# Recognition of ribosomal protein uL24 by a nanobody

The target was uL24, a protein of the large subunit of the bacterial ribosome. The site approached by the nanobody was a patch of strands and loops in which aliphatic side chains and small residues lay among lysines and arginine.

Target sequence: MLKTVKAKRAVEKPHIKKDDTVVILTGDDAGKKGRVLQVNPAKGQAYVEGVNYTKRHQKPSKKIGKGGIIQKEGPVTLSRVGLLCTKCNKVTRATIVVQNGETSRICKLCNEPIGRK

Starting nanobody sequence: EVQLQASGGGFVQPGGSLRLSCAASGYDLSNYAVGWFRQAPGKEREFVSAILSDDDDRTYYADSVKGRFTISRDNSKNTVYLQMNSLRAEDTATYYCAPLGYSDGSSGSGGYAYWGQGTQVTVSS

Modelled complex:
């Protein structure tokens, strides 16, 4: 279960977590929807399934075998990512509530919980 | 699926201004993030501007249009606008509006299947 989230000023602490559904707000991928694969809070970046693909030459190795060109998600700046509430299906923000050591995220638009797990 | 209609395009000289409109029927547009996109012949569709619903007036712009274009929302008319000032020849394109985050395909495809009719903006002397 979620650990207690230390309260911080409502500053740059991202509300985006792994497995959230998000929408890309700007850039070449604007309008795309995807699941968050990884968040790097220190760099203010996330990796989103199906977004910001780059082609990479993957060299042969004992683990991979024959190399080739592969596509992998590149980073996306968190300021360019909007949280999608799966209840109301709209781009939203979350209100963070900490009660009894538990953190909950509540959709600002429909007031339903986001990502209950 | 939300269907949006862009209008207000036209012919204008460099340095001129136009205001595009994006309207929806049957849906309350005030609750949707809306983006403007454009496509010139032979080029891929590119992002122009977006306005969110969740933070009131949070707006985003492509670098090529910052300072010249302003996106806004009028909830009483259920319409999103794109005010385009200081127009340049390179702004010539068909402009489309679309709801952000809609997809009828797999995760990550970003496939808004119906871009609507778009509206032509032509900037030429």
């Amino acid at each position: 279960m979620l650990k207690t989230v230390k309260a911080k000023r409502a500053v740059e602490k991202p509300h985006i977590k792994k497995d959230d559904t998000v929408v890309i707000l700007t850039g070449d991928d604007a309008g795309k929807k995807g699941r968050v694969l990884q968040v790097n809070p220190a760099k203010g970046q996330a990796y989103v399934e199906g977004v910001n693909y780059t082609k990479r030459h993957q060299k042969p190795s004992k683990k991979i075998g024959k190399g080739g060109i592969i596509q992998k998600e590149g980073p996306v700046t968190l300021s360019r990512v909007g949280l999608l509430c799966t209840k109301c299906n709209k781009v939203t923000r979350a209100t963070i509530v900490v009660q009894n050591g538990e953190t909950s995220r509540i959709c600002k638009l429909c007031n339903e919980p986001i990502g209950r797990k | 699926e939300v269907q949006l209609q862009a209008s207000g395009g036209g012919f204008v000289q460099p340095g001129g201004s136009l205001r595009l409109s994006c309207a929806a029927s049957g849906y309350d547009l005030s609750n949707y993030a809306v983006g403007w996109f454009r496509q010139a012949p032979g080029k891929e569709r590119e992002f122009v501007s977006a306005i969110l619903s969740d933070d009131d007036d949070r707006t985003y712009y492509a670098d090529s249009v910052k300072g010249r274009f302003t996106i806004s929302r009028d909830n009483s008319k259920n319409t999103v606008y794109l005010q385009m000032n200081s127009l340049r020849a390179e702004d010539t394109a068909t402009y489309y509006c679309a709801p952000l985050g809609y997809s009828d395909g797999s995760s990550g495809s970003g496939g808004y299947a119906y871009w609507g009719q778009g509206t032509q903006v032509t900037v030429s002397s």

Residues are numbered sequentially along each chain, without an antibody numbering scheme. All structures and changes in binding described here were computed, and none was checked by experiment.

In the starting model, the binder's CDR1 residues Asn31 and Ala33 rested on target Lys90 and Val91, respectively. Its framework residues Phe37, Phe47 and Tyr60, with Leu52 of CDR2, covered a target loop at Leu25, Thr26 and Ala30. Elsewhere in CDR2, Asp55 formed a salt bridge with target Lys108, while Asp54 and Arg58 lay beside target Arg93.

Each variant was made from, and compared with, the best design so far, called the reference. The starting nanobody was the first reference.

## 1. Ala33Arg/Asp54Ile/Tyr102Glu

Ala33Arg/Asp54Ile/Tyr102Glu gave a predicted loss of affinity and was not kept. In the reference, binder Ala33 lay against target Val91, binder Asp54 lay against target Arg93, and Tyr102 of CDR3 grazed target Asn89. The variant could not be placed reliably, so its contacts were unknown. A long, charged arginine may have suited the nonpolar valine poorly, and isoleucine removed a negative charge from a basic neighbourhood, but the effects could not be separated.

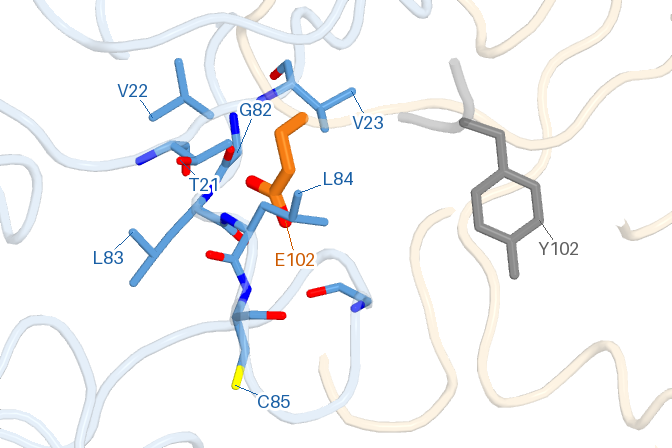
Tyr102Glu overlaid on the reference pose, with the old side chain gray, the new one orange, and target residues including Val23, Leu83 and Lys90 blue. Dashes in these pictures mark polar contacts in a single prediction; only those that persist from model to model count as bonds in the text.

## 2. Asp54Asn/Leu100Trp/Gly108Trp

With Asp54Asn/Leu100Trp/Gly108Trp, predicted affinity decreased, and the reference stood. Binder Leu100 had only brushed target Val23, Leu25, Gly31 and Val91, and binder Gly108 had just reached target Lys33. No dependable model showed whether either tryptophan made closer contact. Their bulk in CDR3 could have been responsible, as could neutralizing binder Asp54 beside target Arg93.

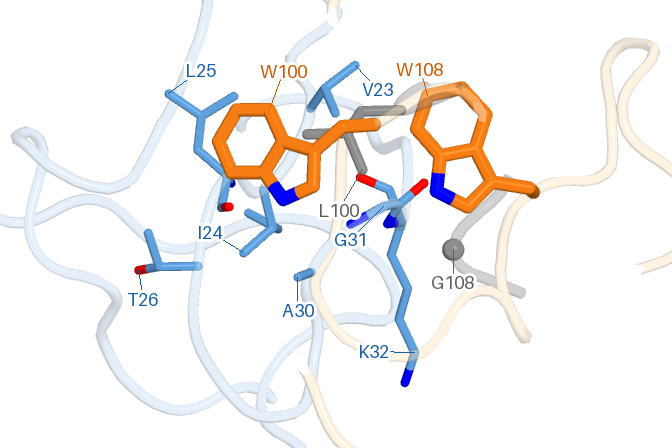
Leu100Trp and Gly108Trp overlaid on the reference pose, with target Val23, Leu25, Ala30 and Gly31.

## 3. Ser53Trp/Ser107Tyr/Ser109Asp

Ser53Trp/Ser107Tyr/Ser109Asp was expected to hurt binding and was set aside. These binder serines had been peripheral: Ser53 skimmed target Val91 and Leu109, Ser107 skimmed target Lys33, and Ser109 had no lasting partner. The variant's binding geometry was uncertain, and such slight original contacts did not explain the loss.

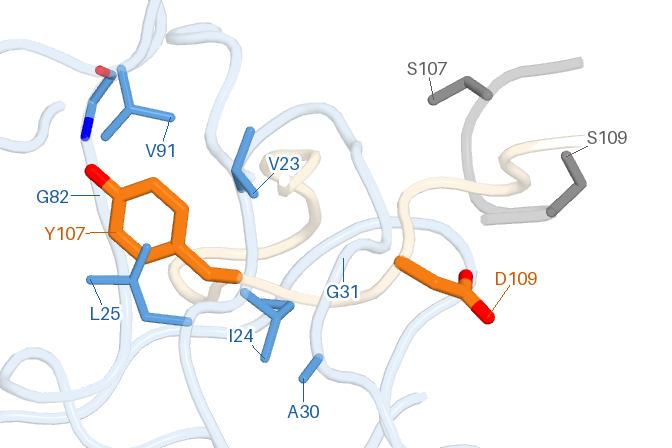
Ser107Tyr and Ser109Asp superimposed on the reference pose, with target Val23, Leu25, Gly31 and Val91.

## 4. Asn31Gln/Leu52Tyr/Asp55Glu

Asn31Gln/Leu52Tyr/Asp55Glu lowered predicted affinity, leaving the reference unchanged. The original side chains had met target Lys90, Leu25 and Lys108, respectively, and every replacement was longer. Even an edit that preserves charge, such as aspartate to glutamate, can move a salt bridge out of alignment. Extra length may thus have disturbed existing contacts, although no reliable arrangement emerged to show this.

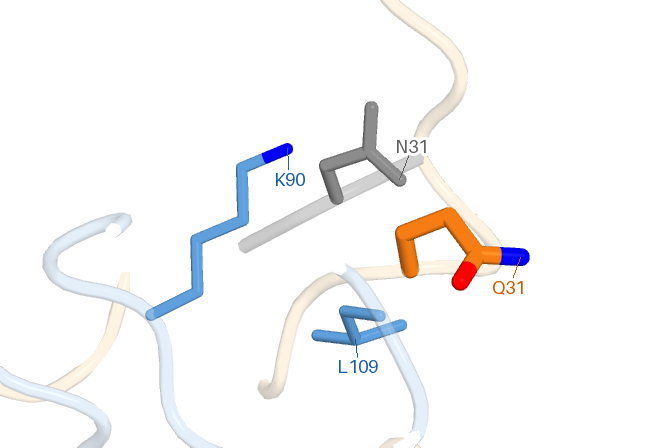
Asn31Gln with target Lys90 and Leu109.

## 5. Asn31Tyr/Ser107Gln/Ser109Trp

The result of Asn31Tyr/Ser107Gln/Ser109Trp was a predicted loss, and the edits were dropped. Of the binder residues replaced, only Asn31 had been well seated, on target Lys90. Binder Ser107 had been at the fringe of target Lys33, and binder Ser109 had made no consistent contact. The larger side chains may have been hard to accommodate, but the modelled complex was too uncertain to identify a cause.

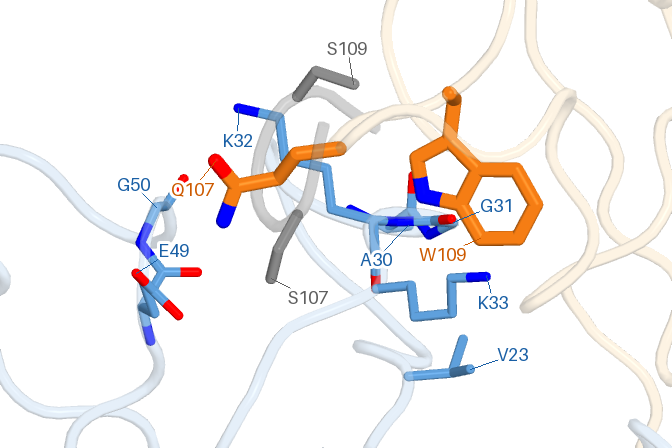
Ser109Trp and Ser107Gln overlaid on the reference pose, with target Gly31, Lys32, Lys33 and Glu49.

## 6. Leu100Tyr

Leu100Tyr produced a large predicted gain and became the reference. The leucine in CDR3 had made only glancing contact with target Val23, Leu25, Gly31 and Val91. Tyrosine settled against target Val23, Leu25 and Gly31 and formed a hydrogen bond to the backbone of that Leu25.

The gain belonged to this edit alone, and tyrosine's mixed chemistry offered a likely reason. Its flat ring can cover aliphatic side chains and approach closely at a glycine, while its hydroxyl can pair with a polar backbone group, which a leucine side chain cannot do.

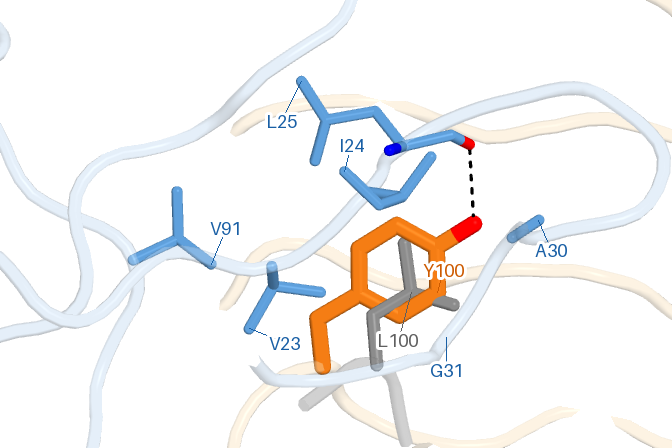
Leu100Tyr with target Val23, Leu25, Gly31 and Val91.

## 7. Leu52Glu/Asp55Tyr/Ser103Glu

When Leu52Glu/Asp55Tyr/Ser103Glu was added to the Tyr100 reference, predicted affinity decreased sharply, and the variant was discarded. It had no well-defined bound position. The edits put a carboxylate where binder Leu52 had met target Leu25, removed the charge that had paired with target Lys108, and replaced a serine hydrogen-bonded to target Lys33. Burying a charge against leucine is generally costly, so a basic target need not welcome acidic residues everywhere, though any of these edits could have contributed.

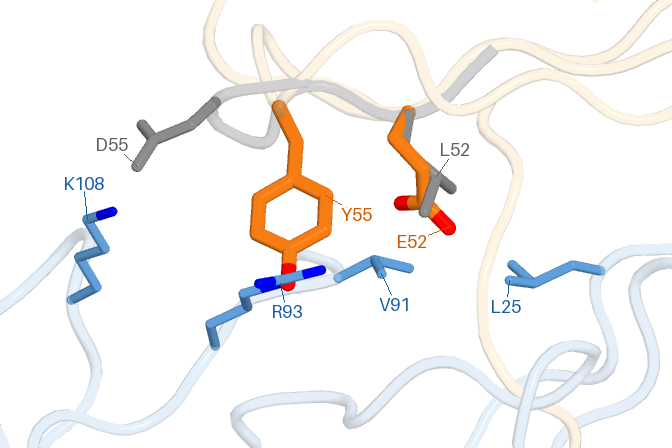
Asp55Tyr and Leu52Glu superimposed on the reference pose, with target Leu25, Val91, Arg93 and Lys108.

## 8. Tyr32Arg/Ala33Val/Arg58Lys

Tyr32Arg/Ala33Val/Arg58Lys was expected to hurt binding greatly and was not carried forward. Binder Tyr32 and Ala33 had rested on target Lys90 and Val91, and binder Arg58 had stood near the like charge of target Arg93. The new contacts could not be assigned. Plausibly, the introduced arginine repelled target Lys90 and the branched valine crowded target Val91, while lysine at binder position 58 left the existing repulsion unrelieved.

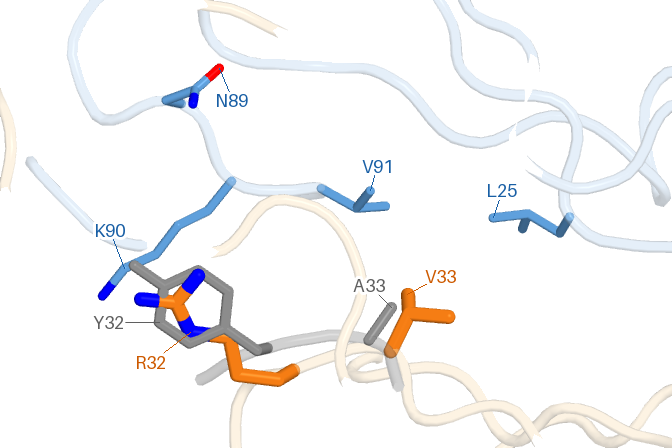
Tyr32Arg and Ala33Val with target Leu25, Asn89, Lys90 and Val91.

## 9. Tyr32Ser/Ala33Leu/Tyr100Met

Tyr32Ser/Ala33Leu/Tyr100Met brought a large predicted loss, so the reference was retained. Binder Ser32 scarcely reached target Lys90, where tyrosine had made firm contact. Binder Leu33 kept the contact with target Val91 and extended to target Leu25. Binder Met100 lay on target Leu25, Ala30 and Gly31, but lacked tyrosine's backbone hydrogen bond and its contact with target Val23. The added nonpolar contacts apparently did not make up for what the tyrosines had supplied.

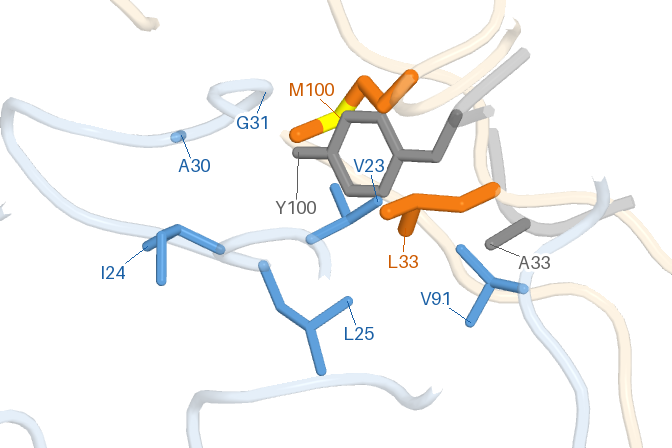
Tyr100Met and Ala33Leu with target Val23, Leu25, Ala30, Gly31 and Val91.

## 10. Leu52Phe

With Leu52Phe, predicted affinity fell steeply, and leucine was kept. Phenylalanine still contacted target Leu25, but binder Tyr60 lost its own contact with that residue. The larger, more rigid ring may have displaced its neighbour from a shared surface. Preserving hydrophobic character was therefore not enough at this position.

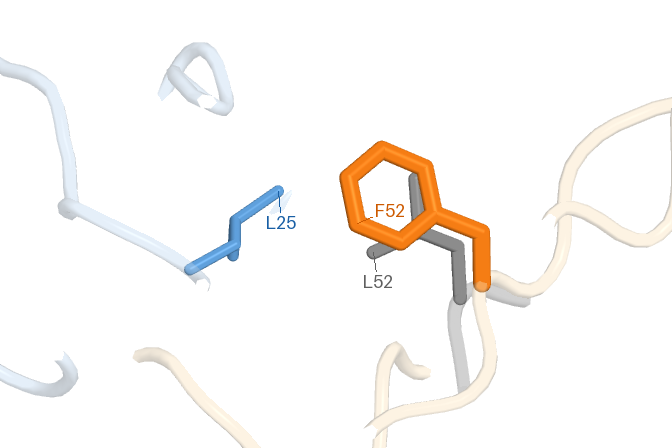
Leu52Phe with target Leu25.

## 11. Asn31Ala/Ser103Pro/Tyr112Phe

Asn31Ala/Ser103Pro/Tyr112Phe increased predicted affinity, and these edits joined Tyr100 in a new reference. Binder Ala31 lay against target Lys90, as asparagine had. Binder Pro103 gave up serine's hydrogen bond to target Lys33 and found no stable partner. Binder Phe112 came to rest on target Gly31, whereas tyrosine there had made no persistent contact.

The new ring contact was one plausible source of the gain, and stiffening of CDR3 by proline was another. No edit was tested alone, so none could take the credit.

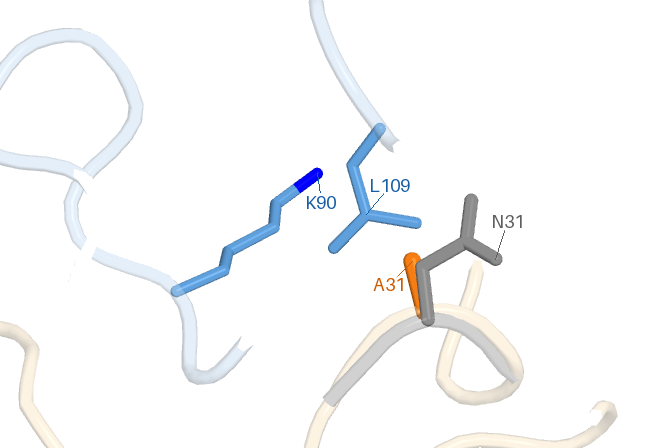
Asn31Ala with target Lys90 and Leu109.

## 12. Ser109Arg

Ser109Arg left predicted affinity about the same and was not adopted. The binder's serine had lightly touched target Lys33, and arginine touched target Lys32 just as lightly. The position probably lay too far toward the solvent for the added size or charge to matter much.

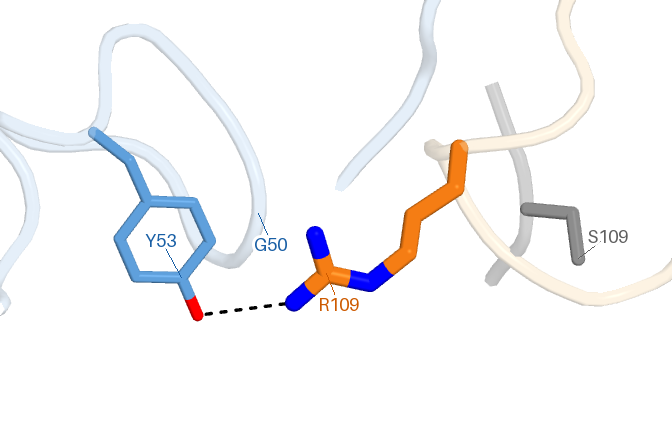
Ser109Arg, with the reference binder overlaid on the variant's pose, and target Gly50 and Tyr53.

## 13. Ala31Asn/Tyr100Leu/Phe112Tyr

The reversions Ala31Asn/Tyr100Leu/Phe112Tyr were expected to hurt binding severely, and the reference stayed in place. The nanobody shifted on the target, and its Asn31 only grazed target Lys90 and Leu109. Binder Leu100 held on to target Leu25 but lost the hydrogen bond and the contacts with target Val23 and Gly31. Binder Tyr112 also came away from that glycine. Pro103, the only remaining difference from the start, was evidently insufficient to sustain the predicted gains.

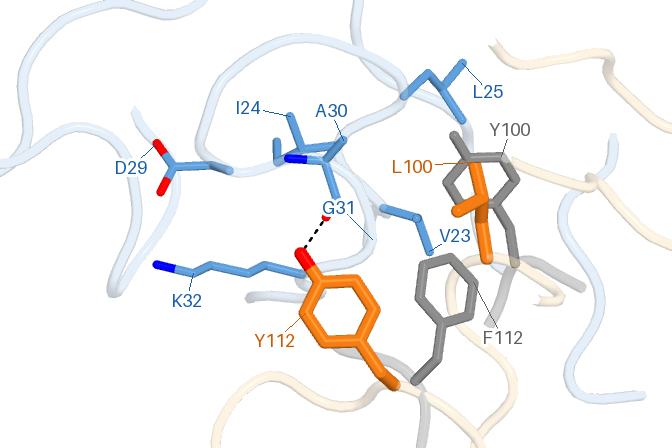
Tyr100Leu and Phe112Tyr with target Val23, Leu25, Ala30, Gly31 and Lys32.

## 14. Tyr100Leu

Tyr100Leu by itself caused a large predicted loss, so tyrosine was retained. Leucine again contacted target Leu25 without bonding to its backbone or covering target Val23 and Gly31. This mirrored variant 6 and showed that Ala31, Pro103 and Phe112 had not made the binder's Tyr100 dispensable. How the benefit divided between ring and hydroxyl remained unknown.

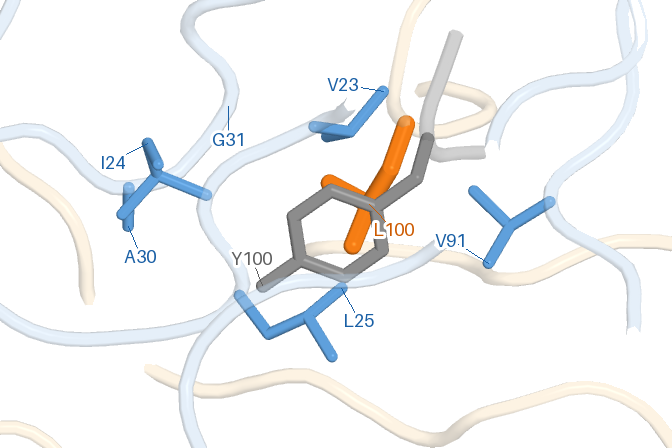
Tyr100Leu with target Val23, Leu25, Gly31 and Val91.

## 15. Ala33Leu

For Ala33Leu, predicted affinity decreased greatly, and alanine was kept. The binder's methyl group had fitted against target Val91, whereas the leucine variant yielded no trustworthy complex. Limited space was a reasonable inference, consistent with the losses in variants carrying arginine or valine here. Leucine had found room in variant 9, perhaps because binder residues 32 and 100 were smaller, but that variant too had a large predicted loss.

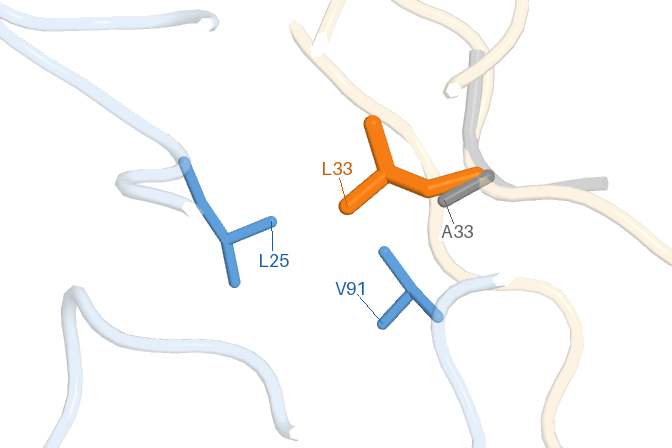
Ala33Leu overlaid on the reference pose, with target Leu25 and Val91.

## The final design

The best design overall was variant 11, which carried Asn31Ala/Leu100Tyr/Ser103Pro/Tyr112Phe relative to the start. It showed a large predicted gain over the starting nanobody, and its interface was modelled with moderate confidence.

Final nanobody sequence: EVQLQASGGGFVQPGGSLRLSCAASGYDLSAYAVGWFRQAPGKEREFVSAILSDDDDRTYYADSVKGRFTISRDNSKNTVYLQMNSLRAEDTATYYCAPYGYPDGSSGSGGFAYWGQGTQVTVSS

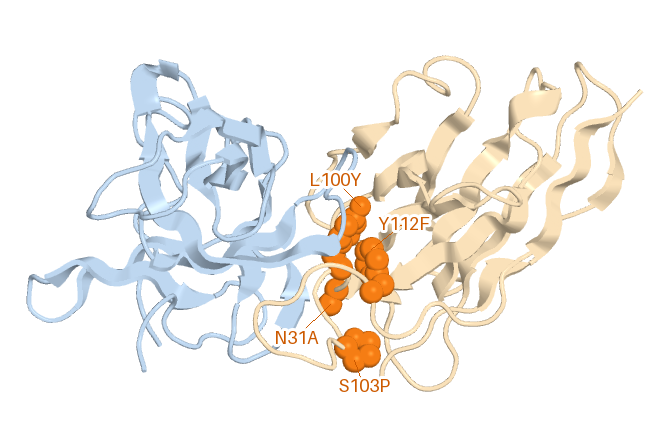
The whole final complex, with the target pale blue, the binder pale orange, and side chains that differ from the start as orange spheres.

## What the target wants from a binder

The predictions chiefly favored close coverage of the target segment from Val23 to Gly31. Tyrosine at binder position 100 had the strongest support, combining ring contact with a hydrogen bond to the backbone of target Leu25. Leucine was predicted to be far poorer there, while methionine and tryptophan appeared only in losing combinations. Binder Leu52 and the aromatic Phe37, Phe47, Tyr60 and Phe112 completed the cover, although the framework residues were never varied. Binder Tyr60 also hydrogen-bonded to the backbone of target Ser79, and binder Gly111 paired backbone to backbone with target Gly31.

Against target Lys90 and Val91, the favored binder arrangement was Tyr32 flanked by small alanines at positions 31 and 33, with the clearest evidence for Ala33. In the final model, binder Asp56 formed a salt bridge with target Arg93, suggesting a place for negative charge at this basic edge.

The predictions argued against enlarging binder Ala33, putting a ring in place of Leu52, or giving up Tyr100. Combinations that removed CDR2 aspartates or placed bulky aromatics at peripheral binder positions 53 and 107 to 109 were also disfavored, though those edits were never isolated.